The target is an interleukin from Scomber scombrus, the Atlantic mackerel, and the binder is a nanobody. Numbering runs sequentially along each chain shown, not by an antibody scheme.

Target sequence: MKNMNVQSLSLMMLISMAYAASITMSPIEKALLKDIYAEVEKANKTPKNKNVHMAVPKQGYICEKCFFHYAEKALKGLKETSLHNLTRNLKGYIKTFQNDLHCPTRNTREIHLHRLLKDTHDCVLKALSDHLTY

Starting binder sequence: EVQLVESGGGLVQAGGSLRLFCAASGFTVSDYAMAWLRQAPGKRREWVALIFDTGNIFYADSVKDRFTISRDNAKNTVSLQMNSLKPEDTAIYFCARLDVNLDYLWGQGTQVTVSS

Here is the predicted structure of the unmutated complex.
């Protein structure tokens, strides 16, 4: 007789549920990413010649998990009313993260708003691609 | 009409190298996010390398330091250099133009087979 205890079966089920949650994107996450993308495209149609200040690590932050946090904070600090919906959607997307995100800040960088918007555009596409199921 | 055509696939021994090419027509590759994806038998299609119009480049962990994506804007092509190939890299490789609605433009794919 095969003796598999209840703890082993429960652990296997928990691992399967955690794996499924880690590889699939909720409809809310997908909708927020699509909304962020649309707001970035809208902002790029009326480009503004402005710089923003980003509090980031020295390197290795583009499209890492904390990128959206850094982008949200930078855009919020700019206080540009035409970017309000983008900033709100970024904040909403950050709140969908399963765990509290610890986002270190070592430096403040000054970059063109246009560059931040293009990087945000890339990172939305990458986030959507990370959970591609065909 | 827009089109992607992959080439360069084939049979190679483990540890070997291949270079894949993706020729685009009907649009300029440097204006879009482009990707190489692969699909092994019985598996889901997964991206392995991404190159964005910004110049940002990303690799899946399974191919990092072995694969290199690049583009040639003059030839309107995207390439994938694959080094230190493993049997696990055996798949149909697809070039794609990414889309926010997941309506990717795909090529027909090129088979890569890595023998042990």
């Amino acid at each position: 007789m095969k003796n598999m205890n209840v703890q082993s079966l429960s652990l296997m089920m928990l691992i399967s549920m955690a794996y499924a949650a880690s590889i699939t994107m909720s409809p809310i996450e997908k909708a927020l990413l699509k909304d962020i993308y649309a707001e970035v495209e809208k902002a790029n149609k009326t480009p503004k010649n402005k710089n923003v200040h980003m509090a980031v690590p020295k390197q290795g932050y583009i499209c890492e998990k904390c990128f959206f946090h850094y982008a949200e904070k930078a855009l919020k600090g700019l206080k540009e009313t035409s970017l309000h919906n983008l900033t709100r959607n970024l904040k909403g997307y950050i709140k969908t993260f399963q765990n509290d995100l610890h986002c270190p800040t070592r430096n403040t960088r000054e970059i063109h708003l246009h560059r931040l918007l293009k990087d945000t555009h890339d990172c939305v596409l990458k986030a959507l691609s990370d959970h591609l199921t065909y | 009409e827009v089109q992607l055509v992959e080439s360069g696939g084939g049979l190679v021994q483990a540890g070997g190298s291949l270079r894949l090419f993706c020729a685009a027509s009907g649009f300029t590759v440097s204006d879009y996010a482009m990707a190489w994806l692969r699909q092994a038998p019985g598996k889901r299609r997964e991206w392995v390398a991404l190159i964005f119009d910004t110049g940002n480049i990303f690799y899946a962990d399974s191919v990092k330091d072995r694969f290199t994506i690049s583009r040639d804007n003059a030839k309107n092509t995207v390439s994938l250099q694959m080094n230190s190939l493993k049997p696990e890299d055996t798949a149909i490789y697809f070039c794609a133009r990414l889309d926010v609605n997941l309506d990717y433009l795909w090529g027909q794919g090129t088979q890569v087979t890595v023998s042990s």

The starting nanobody sits on a mostly helical face of the target. Its CDR2 lies over a charged stretch: binder L50, F52 and F58 rest against the target's K126, while T54 and N56 hydrogen-bond to the target's acids, T54 to D122 and N56 to both D119 and D122. Its CDR3 covers a greasier area, with V100 against target K34 and Y37, L102 against target L128, and Y104 against target L132 while hydrogen-bonding to target S129. Framework residues R44, W47 and W106 fill in the edge.

Structures and outcomes alike are computed; no experiment has checked any of them. In each trial the parent is the best design so far, and a change is carried forward only if the variant is predicted to beat it.

## Trial 1: F52->G + L102->F + Y104->I

One change falls in CDR2 and two in CDR3. Is binding to the target diminished in the F52->G + L102->F + Y104->I variant?

Result: Yes, greatly diminished, the model predicts; the parent stays. In the parent, F52 covers target D122, L125 and K126, L102 meets target L128, and Y104 hydrogen-bonds to target S129. The model places none of the replacements reliably. Glycine has no side chain to cover anything, which may contribute, but the three changes cannot be separated.

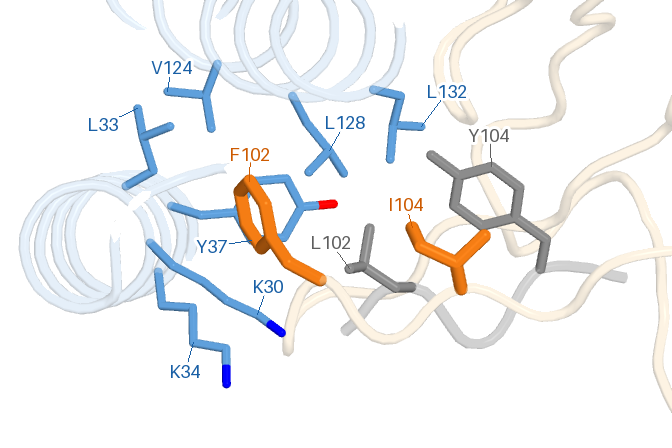
L102->F and Y104->I in close-up, with the old side chains gray, the new ones orange and the target's K30, L33, K34, Y37, V124, L128 and L132 blue. Here and below, any dashes link polar atoms that lie close in one sampled model; only those that persist from model to model count as bonds in the text.

## Trial 2: D99->E + N101->R + Y104->A

All three changes are in CDR3. How should the D99->E + N101->R + Y104->A variant be ranked against the parent in binding the target?

Result: Far below the parent, by prediction, so nothing is carried forward. D99 and N101 only graze the target in the parent, at L125 and K34 respectively. Y104 does more, touching target L132 and hydrogen-bonding to target S129. The new side chains have no trustworthy placement. Alanine lacks both tyrosine's ring and its hydroxyl, a plausible part of the loss, though the trial does not isolate it.

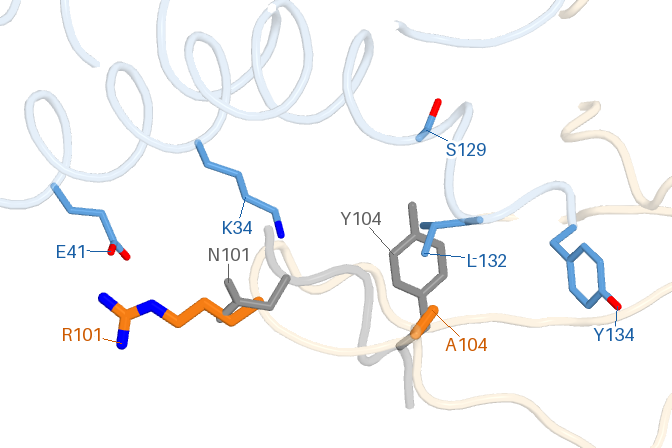
Y104->A and N101->R in close-up, with the target's K34, E41, S129, L132 and Y134.

## Trial 3: D103->G

This is a single change in CDR3. Is the D103->G variant a weaker or stronger partner for the target?

Result: Much weaker, it appears from the prediction; the parent keeps D103. That aspartate makes no lasting contact with the target, and G103 merely brushes target L132. Elsewhere, binder L98 gains contact with target L125, but R44 loses target T133 and Y104 loses its hydrogen bond to target S129. The lost hydrogen bond may matter, yet these contacts do not fully explain so large a drop.

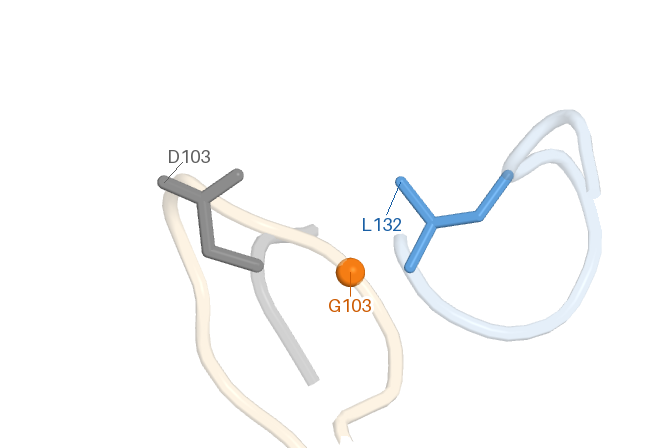
D103->G in close-up, with the target's L132.

## Trial 4: L50->F + N56->W + L102->I

Two changes are in CDR2 and one is in CDR3. Give me a call on L50->F + N56->W + L102->I: keep, cut, or indifferent?

Result: Cut; predicted binding worsens greatly, and the parent is unchanged. There, L50 lies against target K126, N56 hydrogen-bonds to target D119 and D122, and L102 meets target L128. The modelled positions of all three replacements are too uncertain to read. Tryptophan is bulkier than asparagine and has less capacity to hydrogen-bond, which may hurt beside two acids, but the blame stays shared.

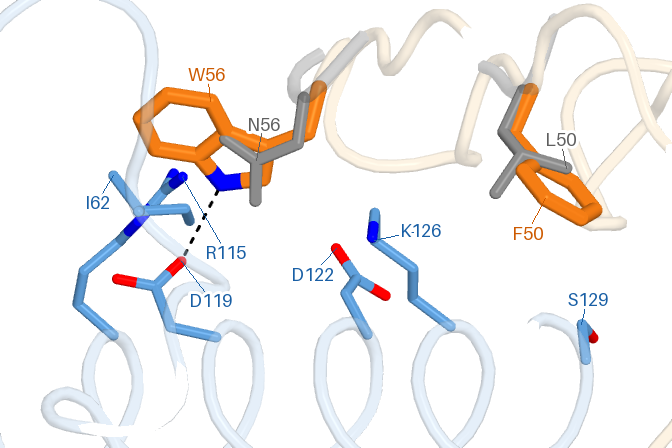
N56->W and L50->F in close-up, with the target's I62, R115, D119, D122, K126 and S129.

## Trial 5: V100->Y

Here one CDR3 residue goes from a small aliphatic to a large aromatic. Is binding to the target diminished in the V100->Y variant?

Result: Yes, by a wide margin in the prediction; V100 stays. The valine sits against target K34 and Y37. The tyrosine keeps Y37, gives up K34 and reaches target L125 instead. The number of partners hardly changes, so the contacts alone do not settle the matter; the larger side chain may simply fit this spot less well.

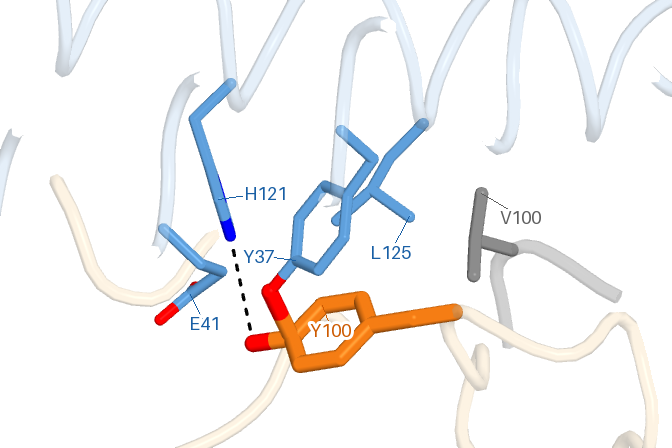
V100->Y in close-up, the old binder laid onto the new pose, with the target's Y37, E41, H121 and L125.

## Trial 6: L102->F

This CDR3 change, part of an earlier trio, now comes alone. How should the L102->F variant be ranked against the parent in binding the target?

Result: Below the parent, by prediction, so L102 remains. The phenylalanine holds on to target L128 and adds target M25 and K30. Meanwhile binder W47 loses contact with target D130, and N56 loses its hydrogen bond to target D119. The bulkier ring may gain locally at the expense of contacts elsewhere.

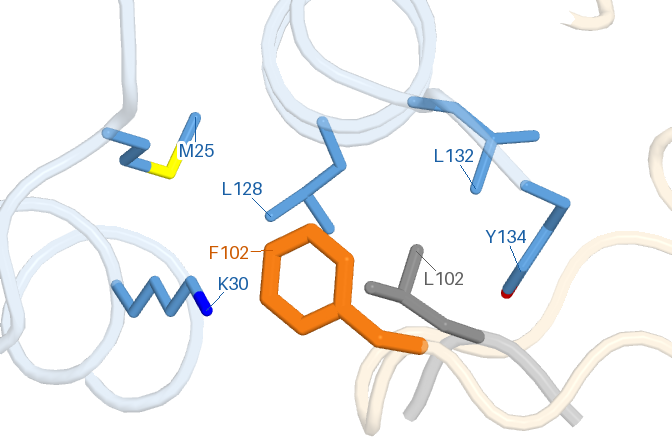
L102->F in close-up, with the target's M25, K30, L128, L132 and Y134.

## Trial 7: N56->D

This CDR2 change swaps a neutral amide for a negative charge of similar size. Is the N56->D variant a weaker or stronger partner for the target?

Result: Much weaker, it appears from the prediction, and N56 stays in the parent. The asparagine hydrogen-bonds to target D119 and D122. The aspartate's placement is too unsure for its contacts to be read, but a negative charge beside two acids would be expected to meet repulsion.

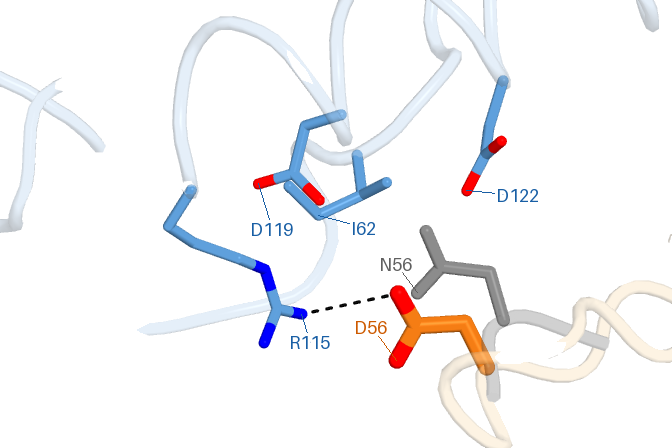
N56->D in close-up, with the target's I62, R115, D119 and D122.

## Trial 8: F58->Q

At the end of CDR2, an aromatic side chain gives way to a polar one. Give me a call on F58->Q: keep, cut, or indifferent?

Result: Keep; predicted binding improves, and Q58 joins the parent. F58 touches target C63 and K126, whereas Q58 keeps only C63. F52 also loses target L125 and K126, and R44 loses target T133. In return, L37 meets target L132, and R45 contacts target T133 and hydrogen-bonds to the backbone of target L132. These framework gains may outweigh the losses.

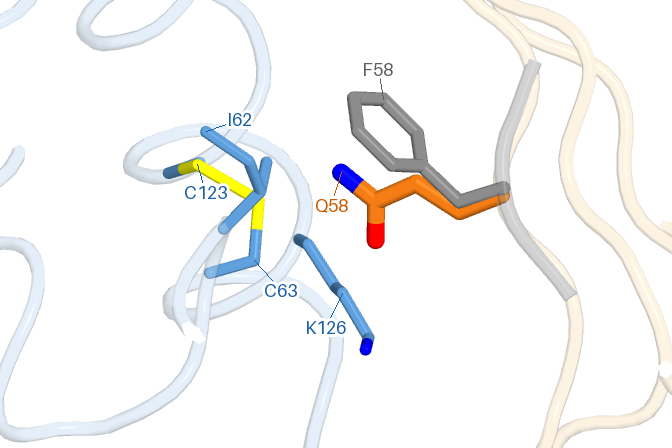
F58->Q in close-up, the old binder laid onto the new pose, with the target's I62, C63, C123 and K126.

## Trial 9: L98->Y

From here the parent carries Q58. This change is at the start of CDR3. Is binding to the target diminished in the L98->Y variant?

Result: Yes, strongly diminished in the prediction; L98 stays. The leucine nestles against target L125 and S129. No dependable position emerges for the tyrosine, whose bulkier, more polar side chain may not suit the space leucine fills.

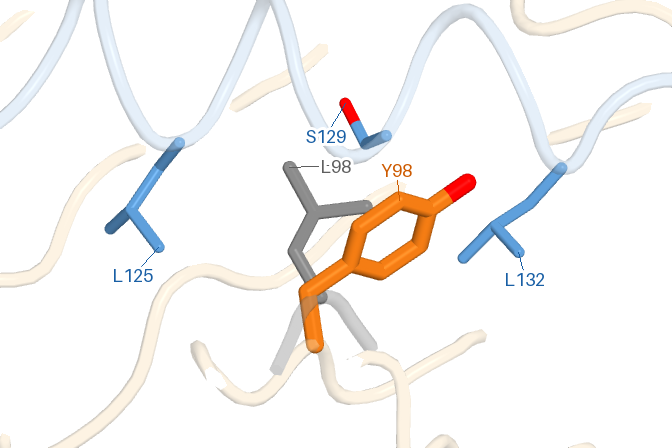
L98->Y in close-up, with the target's L125, S129 and L132.

## Trial 10: A33->V + D99->T + Y104->M

One change is in CDR1 and two are in CDR3. How should the A33->V + D99->T + Y104->M variant be ranked against the parent in binding the target?

Result: Far below the parent, by prediction, and none of the three is kept. A33 and D99 each make only slight contact with target L125. Y104 is busier: it hydrogen-bonds to target S129 and to the backbone of target L128, and lies against target S129, H131 and L132. The replacements are not confidently placed. Methionine lacks tyrosine's hydroxyl, which may cost hydrogen bonds, but the trial cannot single it out.

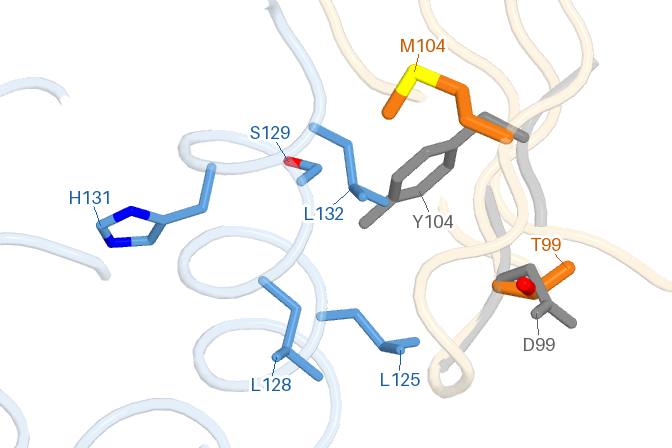
Y104->M and D99->T in close-up, with the target's L125, L128, S129, H131 and L132.

## Trial 11: D99->S

This is a lone CDR3 change, from a charged side chain to a small neutral one. Is the D99->S variant a weaker or stronger partner for the target?

Result: Apparently neither; predicted binding is about the same, and the parent keeps D99. Both aspartate and serine make just a glancing contact with target L125. With so little at stake here, the identity of the side chain may matter little.

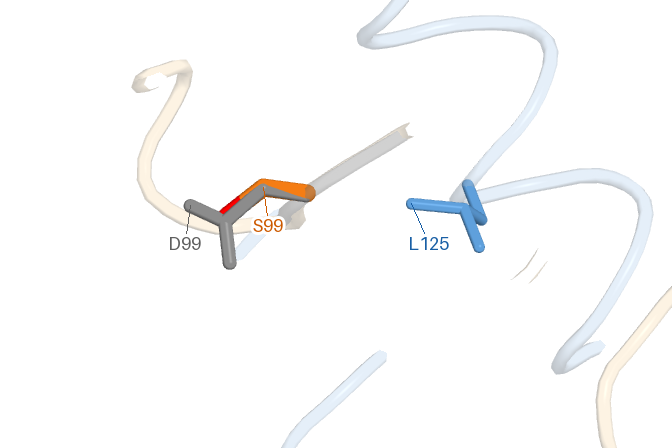
D99->S in close-up, the old binder laid onto the new pose, with the target's L125.

## Trial 12: L50->Q

In CDR2, an apolar side chain becomes a polar one of similar length. Give me a call on L50->Q: keep, cut, or indifferent?

Result: Cut; predicted binding worsens greatly, and L50 stays. The leucine rests against target K126. The glutamine cannot be placed with confidence, and its polar end may be a poor substitute for leucine's apolar contact.

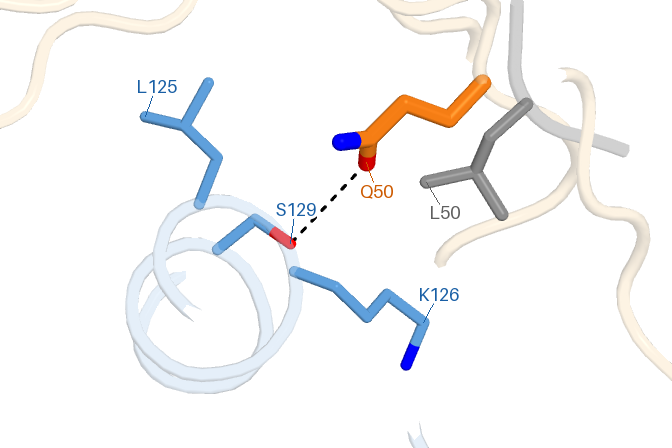
L50->Q in close-up, with the target's L125, K126 and S129.

## Trial 13: V100->I + D103->I + Y104->R

Three CDR3 residues change together. Is binding to the target diminished in the V100->I + D103->I + Y104->R variant?

Result: No; it is enhanced, the model predicts, and all three changes join Q58 in the parent. V100 touches target Y37, and I100 adds target L128. I103 brushes target H131, where D103 had no lasting contact. R104 gives up tyrosine's hydrogen bonds to target S129 and the backbone of L128, but contacts target H131 and hydrogen-bonds to its backbone. Binder R45 also gains a hydrogen bond to the backbone of target Y134. Isoleucine's extra bulk may help it reach L128, though the gain belongs to the trio.

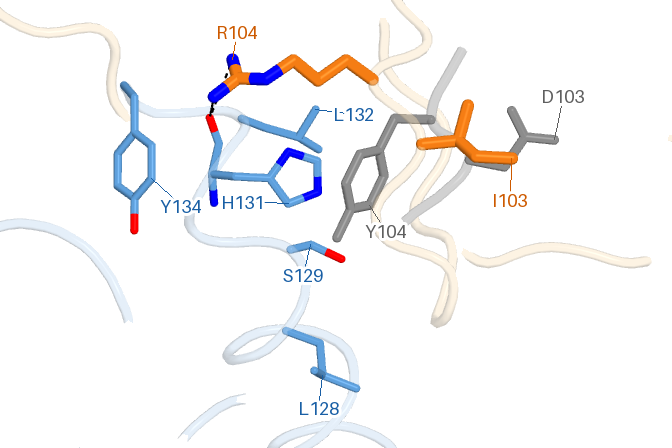
Y104->R and D103->I in close-up, with the target's L128, S129, H131, L132 and Y134.

## Trial 14: L50->G + T54->L + I103->L

Two changes are in CDR2 and one is in CDR3. How should the L50->G + T54->L + I103->L variant be ranked against the parent in binding the target?

Result: Far below the parent, by prediction, so all three are dropped. G50 loses target K126, and L103 loses the light touch on target H131. L54 keeps its backbone hydrogen bond to target K118 but loses both contact and hydrogen bond with target D122. R45's contacts with target L132, T133 and Y134 vanish too. Leucine's side chain cannot hydrogen-bond as threonine's can, one likely factor among several.

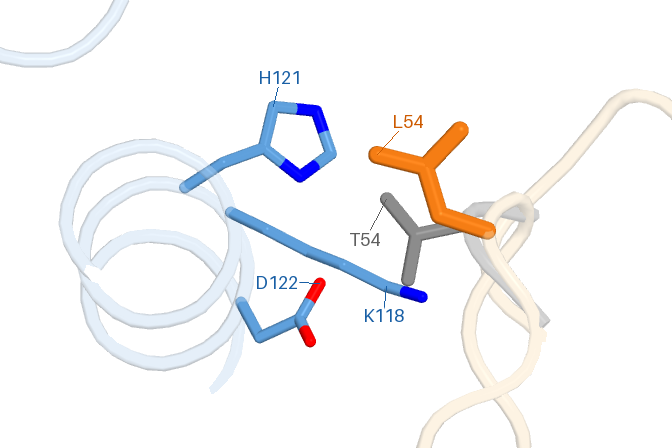
T54->L in close-up, with the target's K118, H121 and D122.

## Trial 15: L98->P + I100->V + R104->F

These three CDR3 changes include a return to valine at 100. Is the L98->P + I100->V + R104->F variant a weaker or stronger partner for the target?

Result: Much weaker, it appears from the prediction; the parent stands. It has L98 against target L125 and S129, I100 against target Y37 and L128, and R104 hydrogen-bonding to the backbone of target H131. The replacements have no settled placement. Phenylalanine's side chain cannot replace arginine's hydrogen bond, which may contribute, but the changes are not separable.

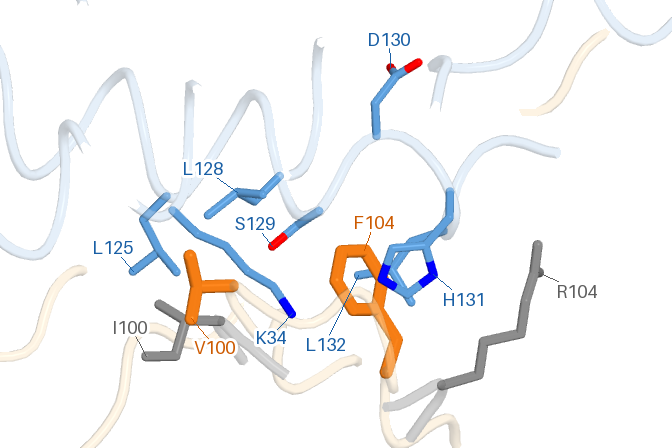
I100->V and R104->F in close-up, the variant laid onto the earlier design's pose, with the target's K34, L125, L128, S129, D130, H131 and L132.

## The overall best

The best design is the parent from trial 13, carrying F58->Q + V100->I + D103->I + Y104->R. It is predicted to bind far better than the start, with moderate confidence in its modelled interface.

Final binder sequence: EVQLVESGGGLVQAGGSLRLFCAASGFTVSDYAMAWLRQAPGKRREWVALIFDTGNIQYADSVKDRFTISRDNAKNTVSLQMNSLKPEDTAIYFCARLDINLIRLWGQGTQVTVSS

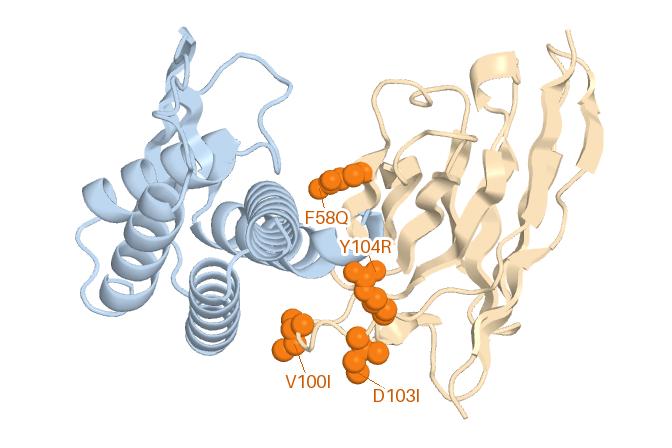
The whole final complex, target pale blue and binder pale orange, with the side chains that differ from the start as orange spheres.

## What this target wants from a binder

The predictions favor a CDR2 that respects charge. Position 56 wants a neutral hydrogen-bonding side chain such as asparagine near target D119 and D122; an added negative charge is best avoided. Threonine at 54 also hydrogen-bonds to D122, though its replacement was tried only in company. Leucine suits 50, beside target K126, and glutamine is preferred to phenylalanine at 58, where the final model shows it hydrogen-bonding to K126.

In CDR3, the predictions favor leucine at 98 and 102 and a compact aliphatic at 100, against the target's apolar patches; larger aromatics there fare worse when tried alone. At 104, a side chain that can hydrogen-bond, tyrosine or arginine, looks preferable to an apolar one, but every test there came with other changes. Glycine at 103 is disfavored, while isoleucine is accepted only as part of a trio. Position 99 tolerates serine and offers little to gain. Framework residues L37, R45 and W47 support the edge around target L132 and T133; they were never varied, so keeping them is the cautious choice.